Q: What are the two sequences?

A: The target is a Planctomycetota sirohydrochlorin cobaltochelatase, possibly one domain of it: MQWLHDDTGTDSLGIVLIAHGSRRQSANEELERVAEGLRSRGFGCVVPSYLELAHPLIVEGGDICVTRGAKTILLLPYFLSSGRHVAEDLERARKELQERYADKVFLLAGPLGPHSLLVDILQQRVAEALVERDHISTSAQVD

The starting binder is a nanobody, numbered sequentially along its chain: QVQLQESGGGLVQPGGSLRLSCAASGTGAGIYSAGWYRQAPGKERELVASITRRGKIDYAESVEGRFTISRDNVKNTLYLQMNSLKPEDTAMYYCRDYETLSWGQGTQVTVSS

This is the structural model for those sequences.
Amino acid sequence: MQWLHDDTGTDSLGIVLIAHGSRRQSANEELERVAEGLRSRGFGCVVPSYLELAHPLIVEGGDICVTRGAKTILLLPYFLSSGRHVAEDLERARKELQERYADKVFLLAGPLGPHSLLVDILQQRVAEALVERDHISTSAQVD
Amino acid sequence: QVQLQESGGGLVQPGGSLRLSCAASGTGAGIYSAGWYRQAPGKERELVASITRRGKIDYAESVEGRFTISRDNVKNTLYLQMNSLKPEDTAMYYCRDYETLSWGQGTQVTVSS
Repeated sequence: MQWLHDDTGTDSLGIVLIAHGSRRQSANEELERVAEGLRSRGFGCVVPSYLELAHPLIVEGGDICVTRGAKTILLLPYFLSSGRHVAEDLERARKELQERYADKVFLLAGPLGPHSLLVDILQQRVAEALVERDHISTSAQVD
Repeated sequence: QVQLQESGGGLVQPGGSLRLSCAASGTGAGIYSAGWYRQAPGKERELVASITRRGKIDYAESVEGRFTISRDNVKNTLYLQMNSLKPEDTAMYYCRDYETLSWGQGTQVTVSS
């Protein structure tokens, strides 16, 4: 299987895909589906990881990426936005991993928003709701 | 491809003990970073205990002091020693390997008087 990029950094890229975490395992399963979506796009090492309440935690996810041979590890938040507390936790995790693995490169991406694709998603949701409203109105008028 | 199999469940009276095992098999089998989960009828699956590759252990508050997670890297097996069992511990218990993201098939624990 060929990596998304053929340069040396891309061939050895690991992604720590990060959500808040939940004691409810069903809530954590969304992140696993997102991780599979990234894998289908050619990212061979994607590890769903959590800030709290679920495993693996972020640092553990980074350890897993290194164990799988990653040389560059990207901490990739699956949040719309990061408040100060979350941003500090993410940077602390990156620094801890970087100290643990001096010969690796640990990067931290920004959150999902702001991003124009999120507005496109919202527009789609409006369209879907209006179709549902029309089906409800049509069904109520039919005798 | 790693396969996980839980065993050691059963029917036990309150106050009793059980030891669950989760054996890993298949190519590249090993248990390093893993956890035990449980799911009672009508409830969501919840984390019970976890152990990291470096040996850090965490427990759910409801089981702390009564349950002990451990692993044997020679046998590729994860254990959960459950003491002082209560009716609310009744559930299907699953192991999960965090490095392969694999789930076991589960073993039933029933605690009833």

Q: What is the site like?

A: Target residues Q25, E32, E60, D63, I64, T67, R68 and R100 lie in helices, P48 in a strand, and R24, H55, P56 and Y101 in loops. All structures and binding effects here are computed, with no experimental measurements. The start, our first baseline, has no reliable docking position.

Q: What do the binder swaps S33→N in CDR1 and Y98→F in CDR3 do?

A: Predicted binding is weaker. Neither design docks convincingly, so contacts cannot say why.

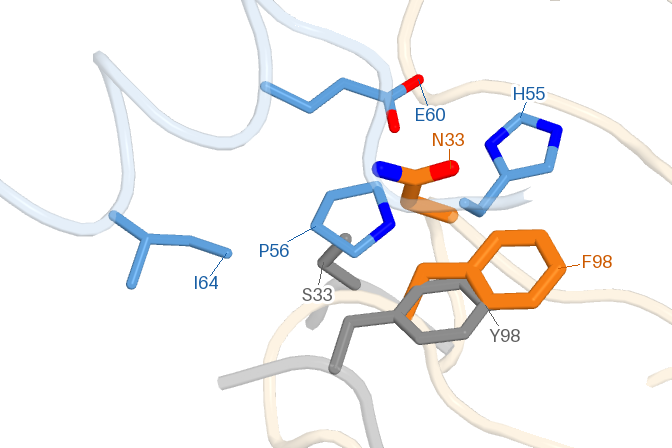
S33→N and Y98→F near target H55, P56, E60 and I64, with old side chains gray, new ones orange and target residues blue. Here and below, any dashes link polar atoms that lie close in one sampled model; the text follows the consensus of the predictions, so the two can differ.

Q: And T52→H in CDR2 with E99→D in CDR3?

A: Predicted affinity falls, again with no settled complex to interpret.

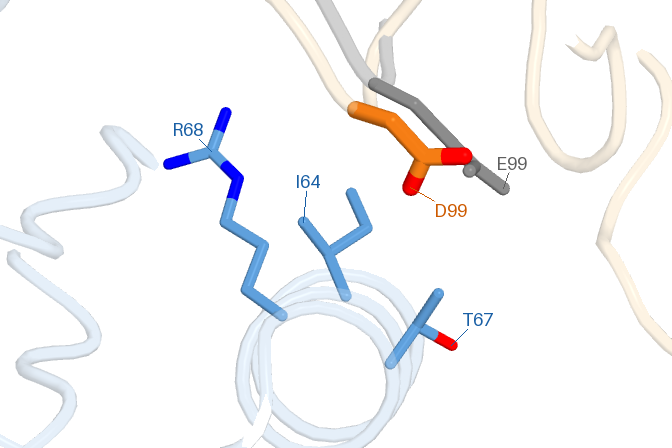
E99→D near target I64, T67 and R68.

Q: What about E99→D with L101→F, both in CDR3?

A: This mutant is more likely to bind, by the model, and becomes the baseline. A defined complex appears, with F101 against target V47, P48 and P56, while D99 only grazes target I64 and R68. The ring plausibly suits that nonpolar patch, though neither swap is tested alone.

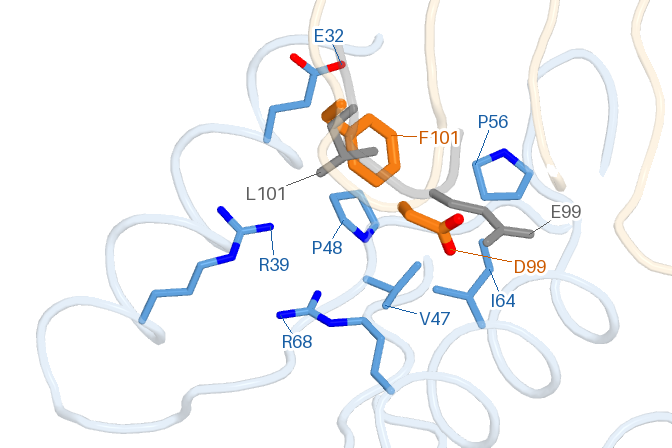
L101→F and E99→D near target V47, P48, P56, I64 and R68.

Q: How does Y98→F with F101→L fare?

A: Predicted binding weakens. Y98 lies against target H55 and P56 in the baseline, but with its hydroxyl and the ring at 101 both gone, docking becomes uncertain.

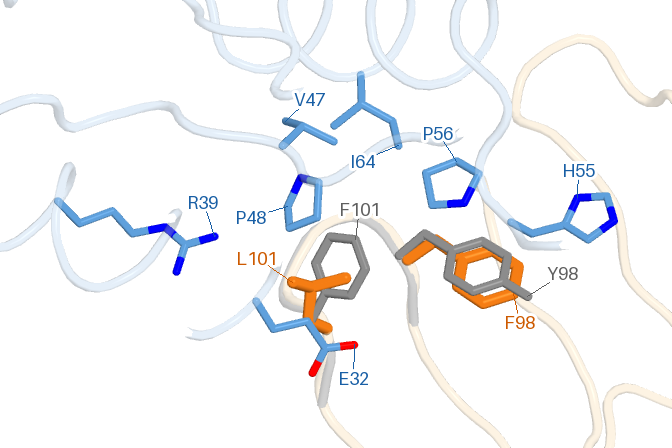
Y98→F and F101→L overlaid on the baseline pose, near target V47, P48, H55 and P56.

Q: And R53→K in CDR2 with Y98→R?

A: Predicted affinity falls sharply, and no dependable pose remains. In the baseline, R53 touches target T67 and makes a backbone hydrogen bond to target E60. A flexible, charged arginine at 98 may replace the flat ring poorly.

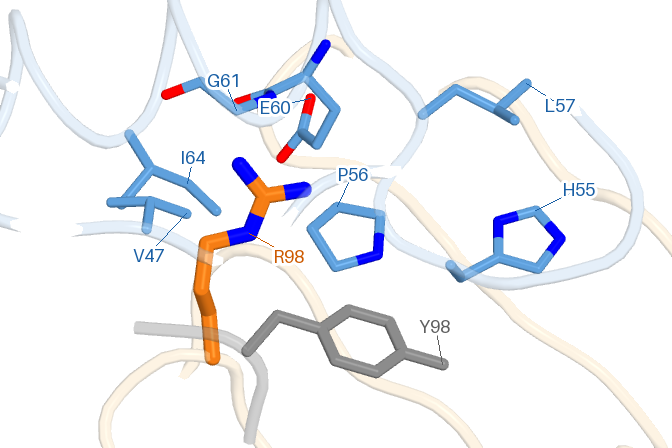
Y98→R overlaid on the baseline pose, near target H55 and P56.

Q: What comes of S50→V with T52→E, both in CDR2?

A: Predicted binding is much stronger, and both swaps carry forward. Valine keeps serine's contact with target H55, perhaps giving the ring a better nonpolar surface. E52 meets target E60 as threonine does, but brings two negative charges together, so the contacts don't fully explain the gain.

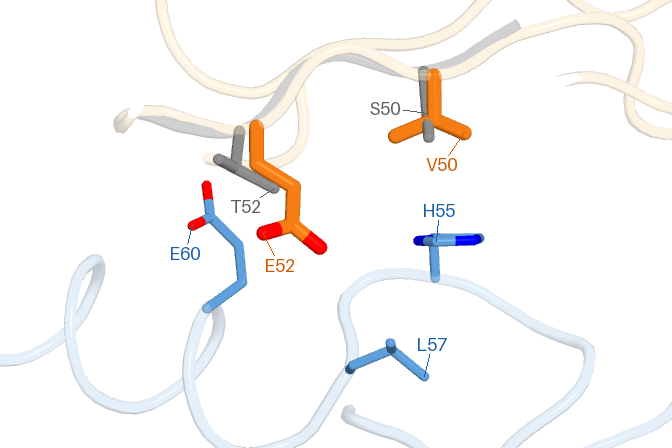
S50→V and T52→E near target H55, L57 and E60.

Q: What about Y98→L with F101→T?

A: The mutant is far less likely to bind, by the model. L98 keeps target H55 but loses P56, and T101 has no lasting contact, suggesting these smaller side chains cover the patch poorly. Binder framework residue E44 also loses its hydrogen bond to the backbone of target S26. New contacts from binder D58 and D99 do not compensate.

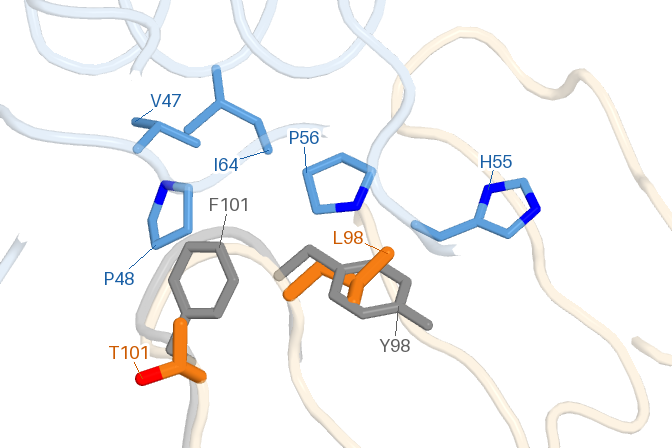
Y98→L and F101→T near target V47, P48, H55 and P56.

Q: And R53→S with D99→P?

A: Predicted affinity rises, making this the baseline. S53 gives up arginine's contacts with target T67, but keeps the backbone bond to target E60 and adds a second hydrogen bond to it. P99 retains the backbone bond to target R68 and adds nonpolar contact with I64. Binder Y32, S33 and R54 gain contacts with target T67, I64 and D63 respectively, suggesting a closer fit along that helix.

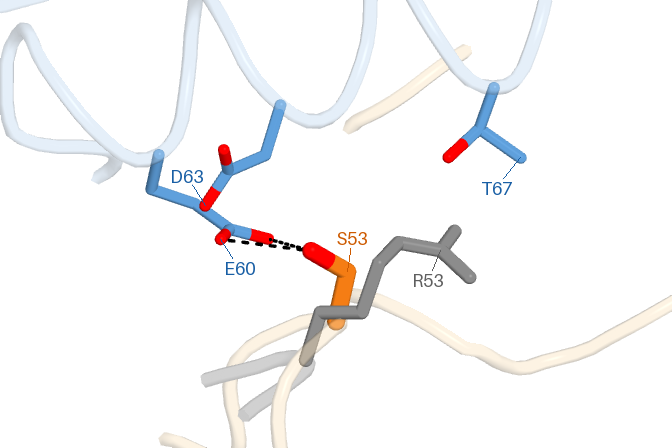
R53→S near target E60, D63 and T67.

Q: How does E52→S with F101→L compare?

A: Predicted binding is much weaker. S52 relieves the charge conflict but hardly reaches target E60. Where F101 spans target E32, P48 and P56, leucine meets only P48. Binder S33 shifts from target I64 to E60, and binder R54 leaves target D63. Lost packing may outweigh the relief.

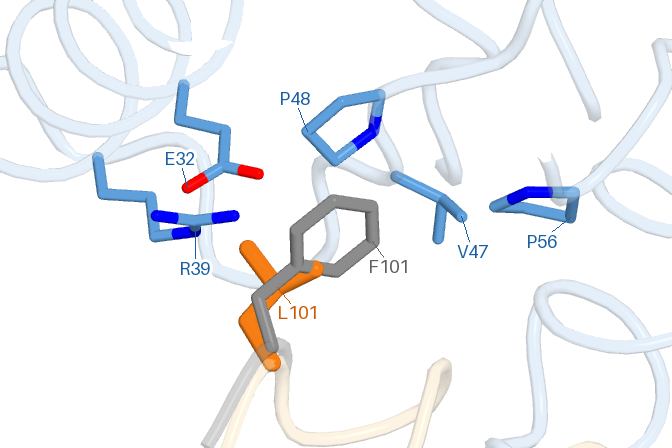
F101→L near target E32, P48 and P56.

Q: What happens with S53→L and R54→Y in CDR2?

A: Predicted affinity drops steeply. L53 touches target D63 and T67 but keeps only the backbone bond to E60. Y54 stays on target D63 and trades arginine's contact with the like-charged target R100 for a hydrogen bond to target Y101. Binder Y32 leaves target T67. Losing serine's hydroxyl may cost more than the added contacts return.

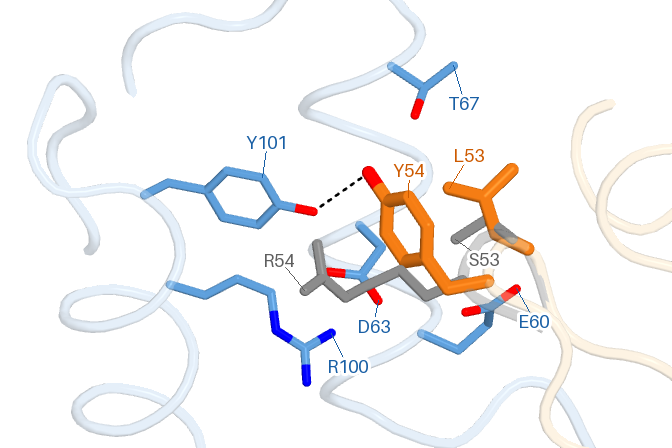
S53→L and R54→Y near target E60, D63, T67, R100 and Y101.

Q: And Y32→M in CDR1 with E52→Y?

A: By the model, this mutant is much less likely to bind. M32 preserves the contact with target T67. Y52 keeps target E60, reaches P56 and hydrogen-bonds to H55, but binder S33 and S53 lose their hydrogen bonds to target E60. The bulky ring may disturb that network.

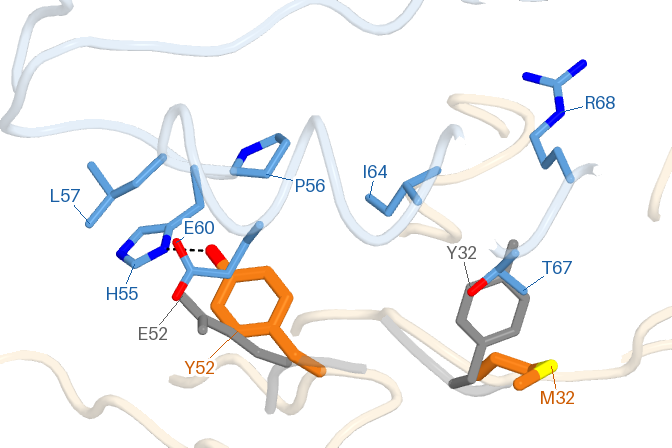
Y32→M and E52→Y near target H55, P56, E60 and T67.

Q: What about V50→S with F101→L?

A: Predicted binding is far weaker, with no trustworthy pose. Undoing these earlier swaps removes valine from target H55 and the ring from target E32, P48 and P56. Either loss could be responsible.

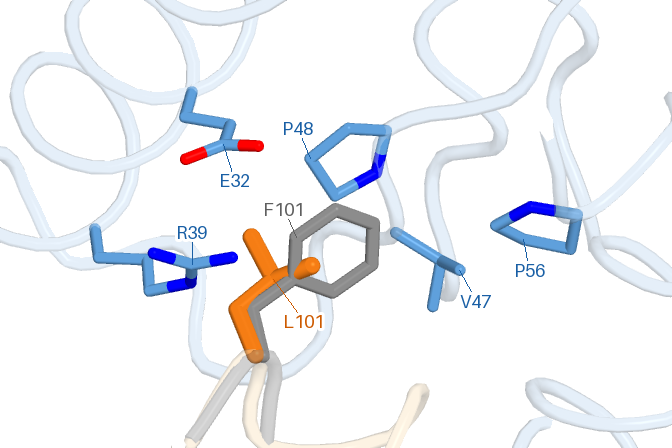
F101→L overlaid on the baseline pose, near target E32, P48 and P56.

Q: And R54→K with R96→L in CDR3?

A: Predicted affinity falls a long way, and the complex is no longer well defined. Lysine keeps the charge at 54, beside target D63 and R100. Leucine cannot form R96's salt bridge with target E32, which seems the likelier cause.

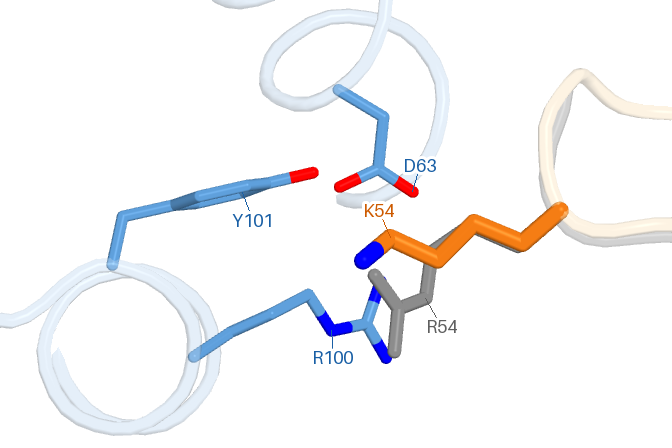
R54→K overlaid on the baseline pose, near target D63, R100 and Y101.

Q: What does R96→K with F101→M do?

A: Predicted binding strengthens, and this becomes the baseline. K96 preserves the salt bridge with target E32. M101 keeps target E32 and P48 while letting go of P56, and binder framework residue Y37 now meets target Q25. Flexible methionine may settle more easily than a ring, though the credit cannot be divided.

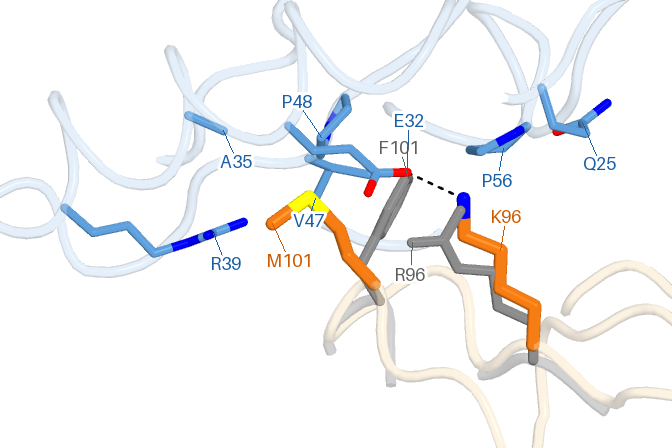
R96→K and F101→M near target Q25, E32, P48 and P56.

Q: How about E52→L with M101→Y?

A: The mutant is far less likely to bind, by the model. L52 still touches target E60, without the charge conflict. Y101 in the binder keeps target P48 and leaves E32, reaching R39 and V47 and hydrogen-bonding to the backbone of V46 and V47. These contacts don't readily explain the drop.

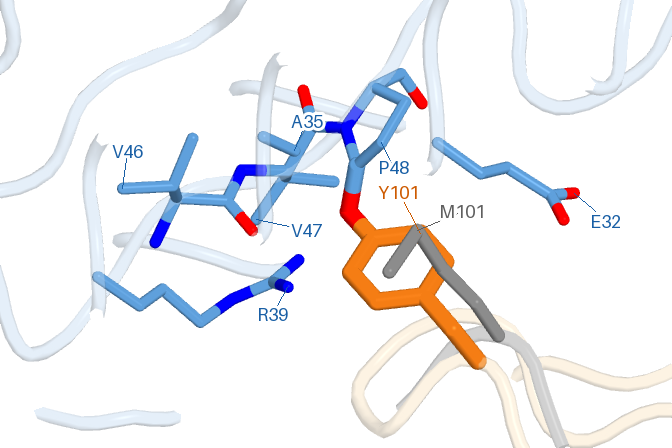
M101→Y near target E32, R39, V46, V47 and P48.

Q: And Y32→N with T100→I in CDR3?

A: Predicted affinity falls. Tyrosine rests on target T67, which the shorter asparagine scarcely reaches. I100 only brushes target R68, where threonine has no stable contact, so it probably offers little in return.

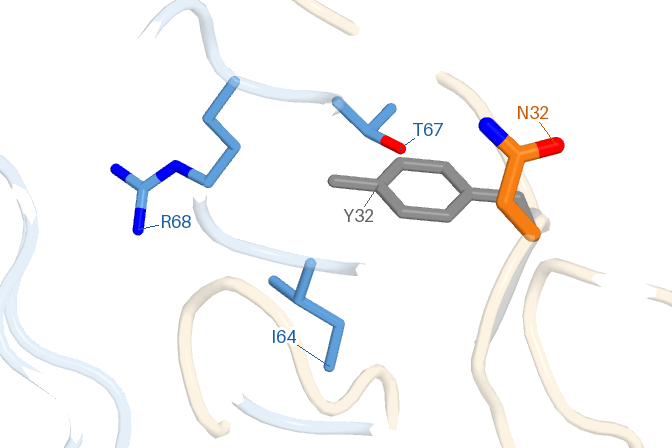
Y32→N near target I64, T67 and R68.

Q: What comes of Y98→Q with P99→W?

A: Predicted binding is much weaker, and docking becomes unreliable. Glutamine removes the ring from target H55 and P56, while tryptophan may be too large for proline's place beside target I64 and R68.

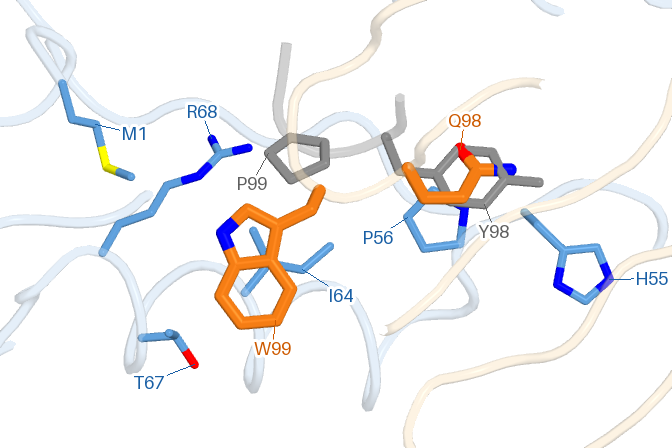
Y98→Q and P99→W near target H55, P56, I64 and R68.

Q: And K96→S with P99→V?

A: Predicted affinity falls sharply. Serine loses the salt bridge with target E32, and V99 touches target I64 and R68 without proline's backbone bond. Binder Y37 and M101 also lose target Q25 and E32 respectively, suggesting that this side of the interface loosens.

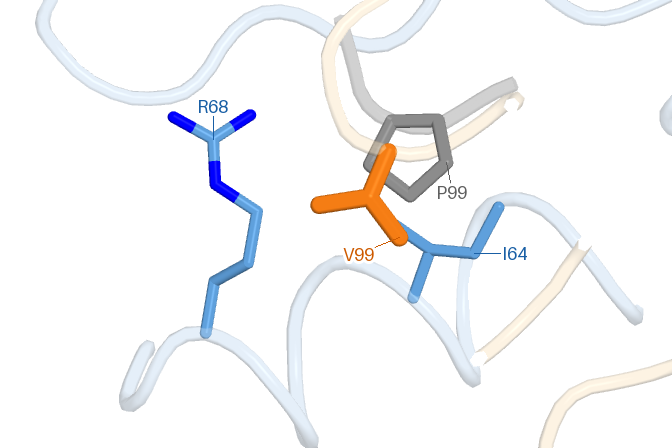
P99→V near target I64 and R68.

Q: Which design is best overall?

A: The mutant that adds R96→K and F101→M, with a confident modelled interface and far stronger predicted binding than the start. Its net swaps are S50→V, T52→E, R53→S, R96→K, E99→P and L101→M: QVQLQESGGGLVQPGGSLRLSCAASGTGAGIYSAGWYRQAPGKERELVAVIESRGKIDYAESVEGRFTISRDNVKNTLYLQMNSLKPEDTAMYYCKDYPTMSWGQGTQVTVSS

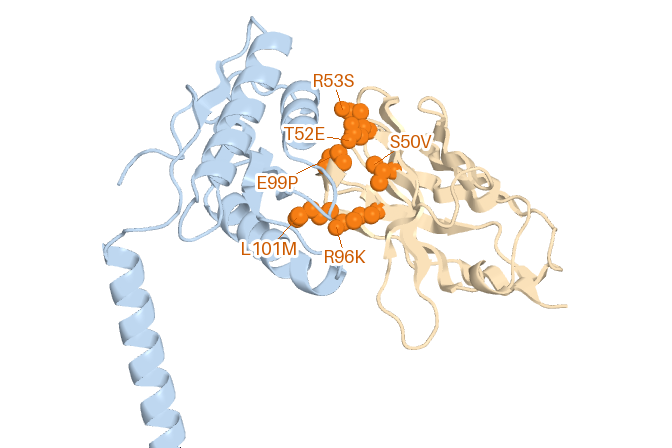
The final complex, target pale blue and binder pale orange, with side chains that differ from the start as orange spheres.

Q: What does this target want from a binder?

A: In CDR3, the predictions favor a positive side chain at 96 for target E32, tyrosine at 98 on target H55 and P56, proline at 99 by target I64 and R68, and methionine or phenylalanine at 101 on target P48.

In the other loops, they favor valine at 50 on target H55, serines at 33 and 53 hydrogen-bonding to target E60, tyrosine at 32 on target T67, and arginine at 54 by target D63. Glutamate at 52 appears in the best designs despite its like-charged neighbor. From the framework, Y37 meets target Q25 and E44 forms a salt bridge with target R24.

The predictions disfavor neutralizing 96, replacing Y98, putting leucine, threonine or tyrosine at 101, and adding bulk that may disrupt the hydrogen bonds to target E60. Because every mutant pairs two swaps, each single-position preference remains an inference.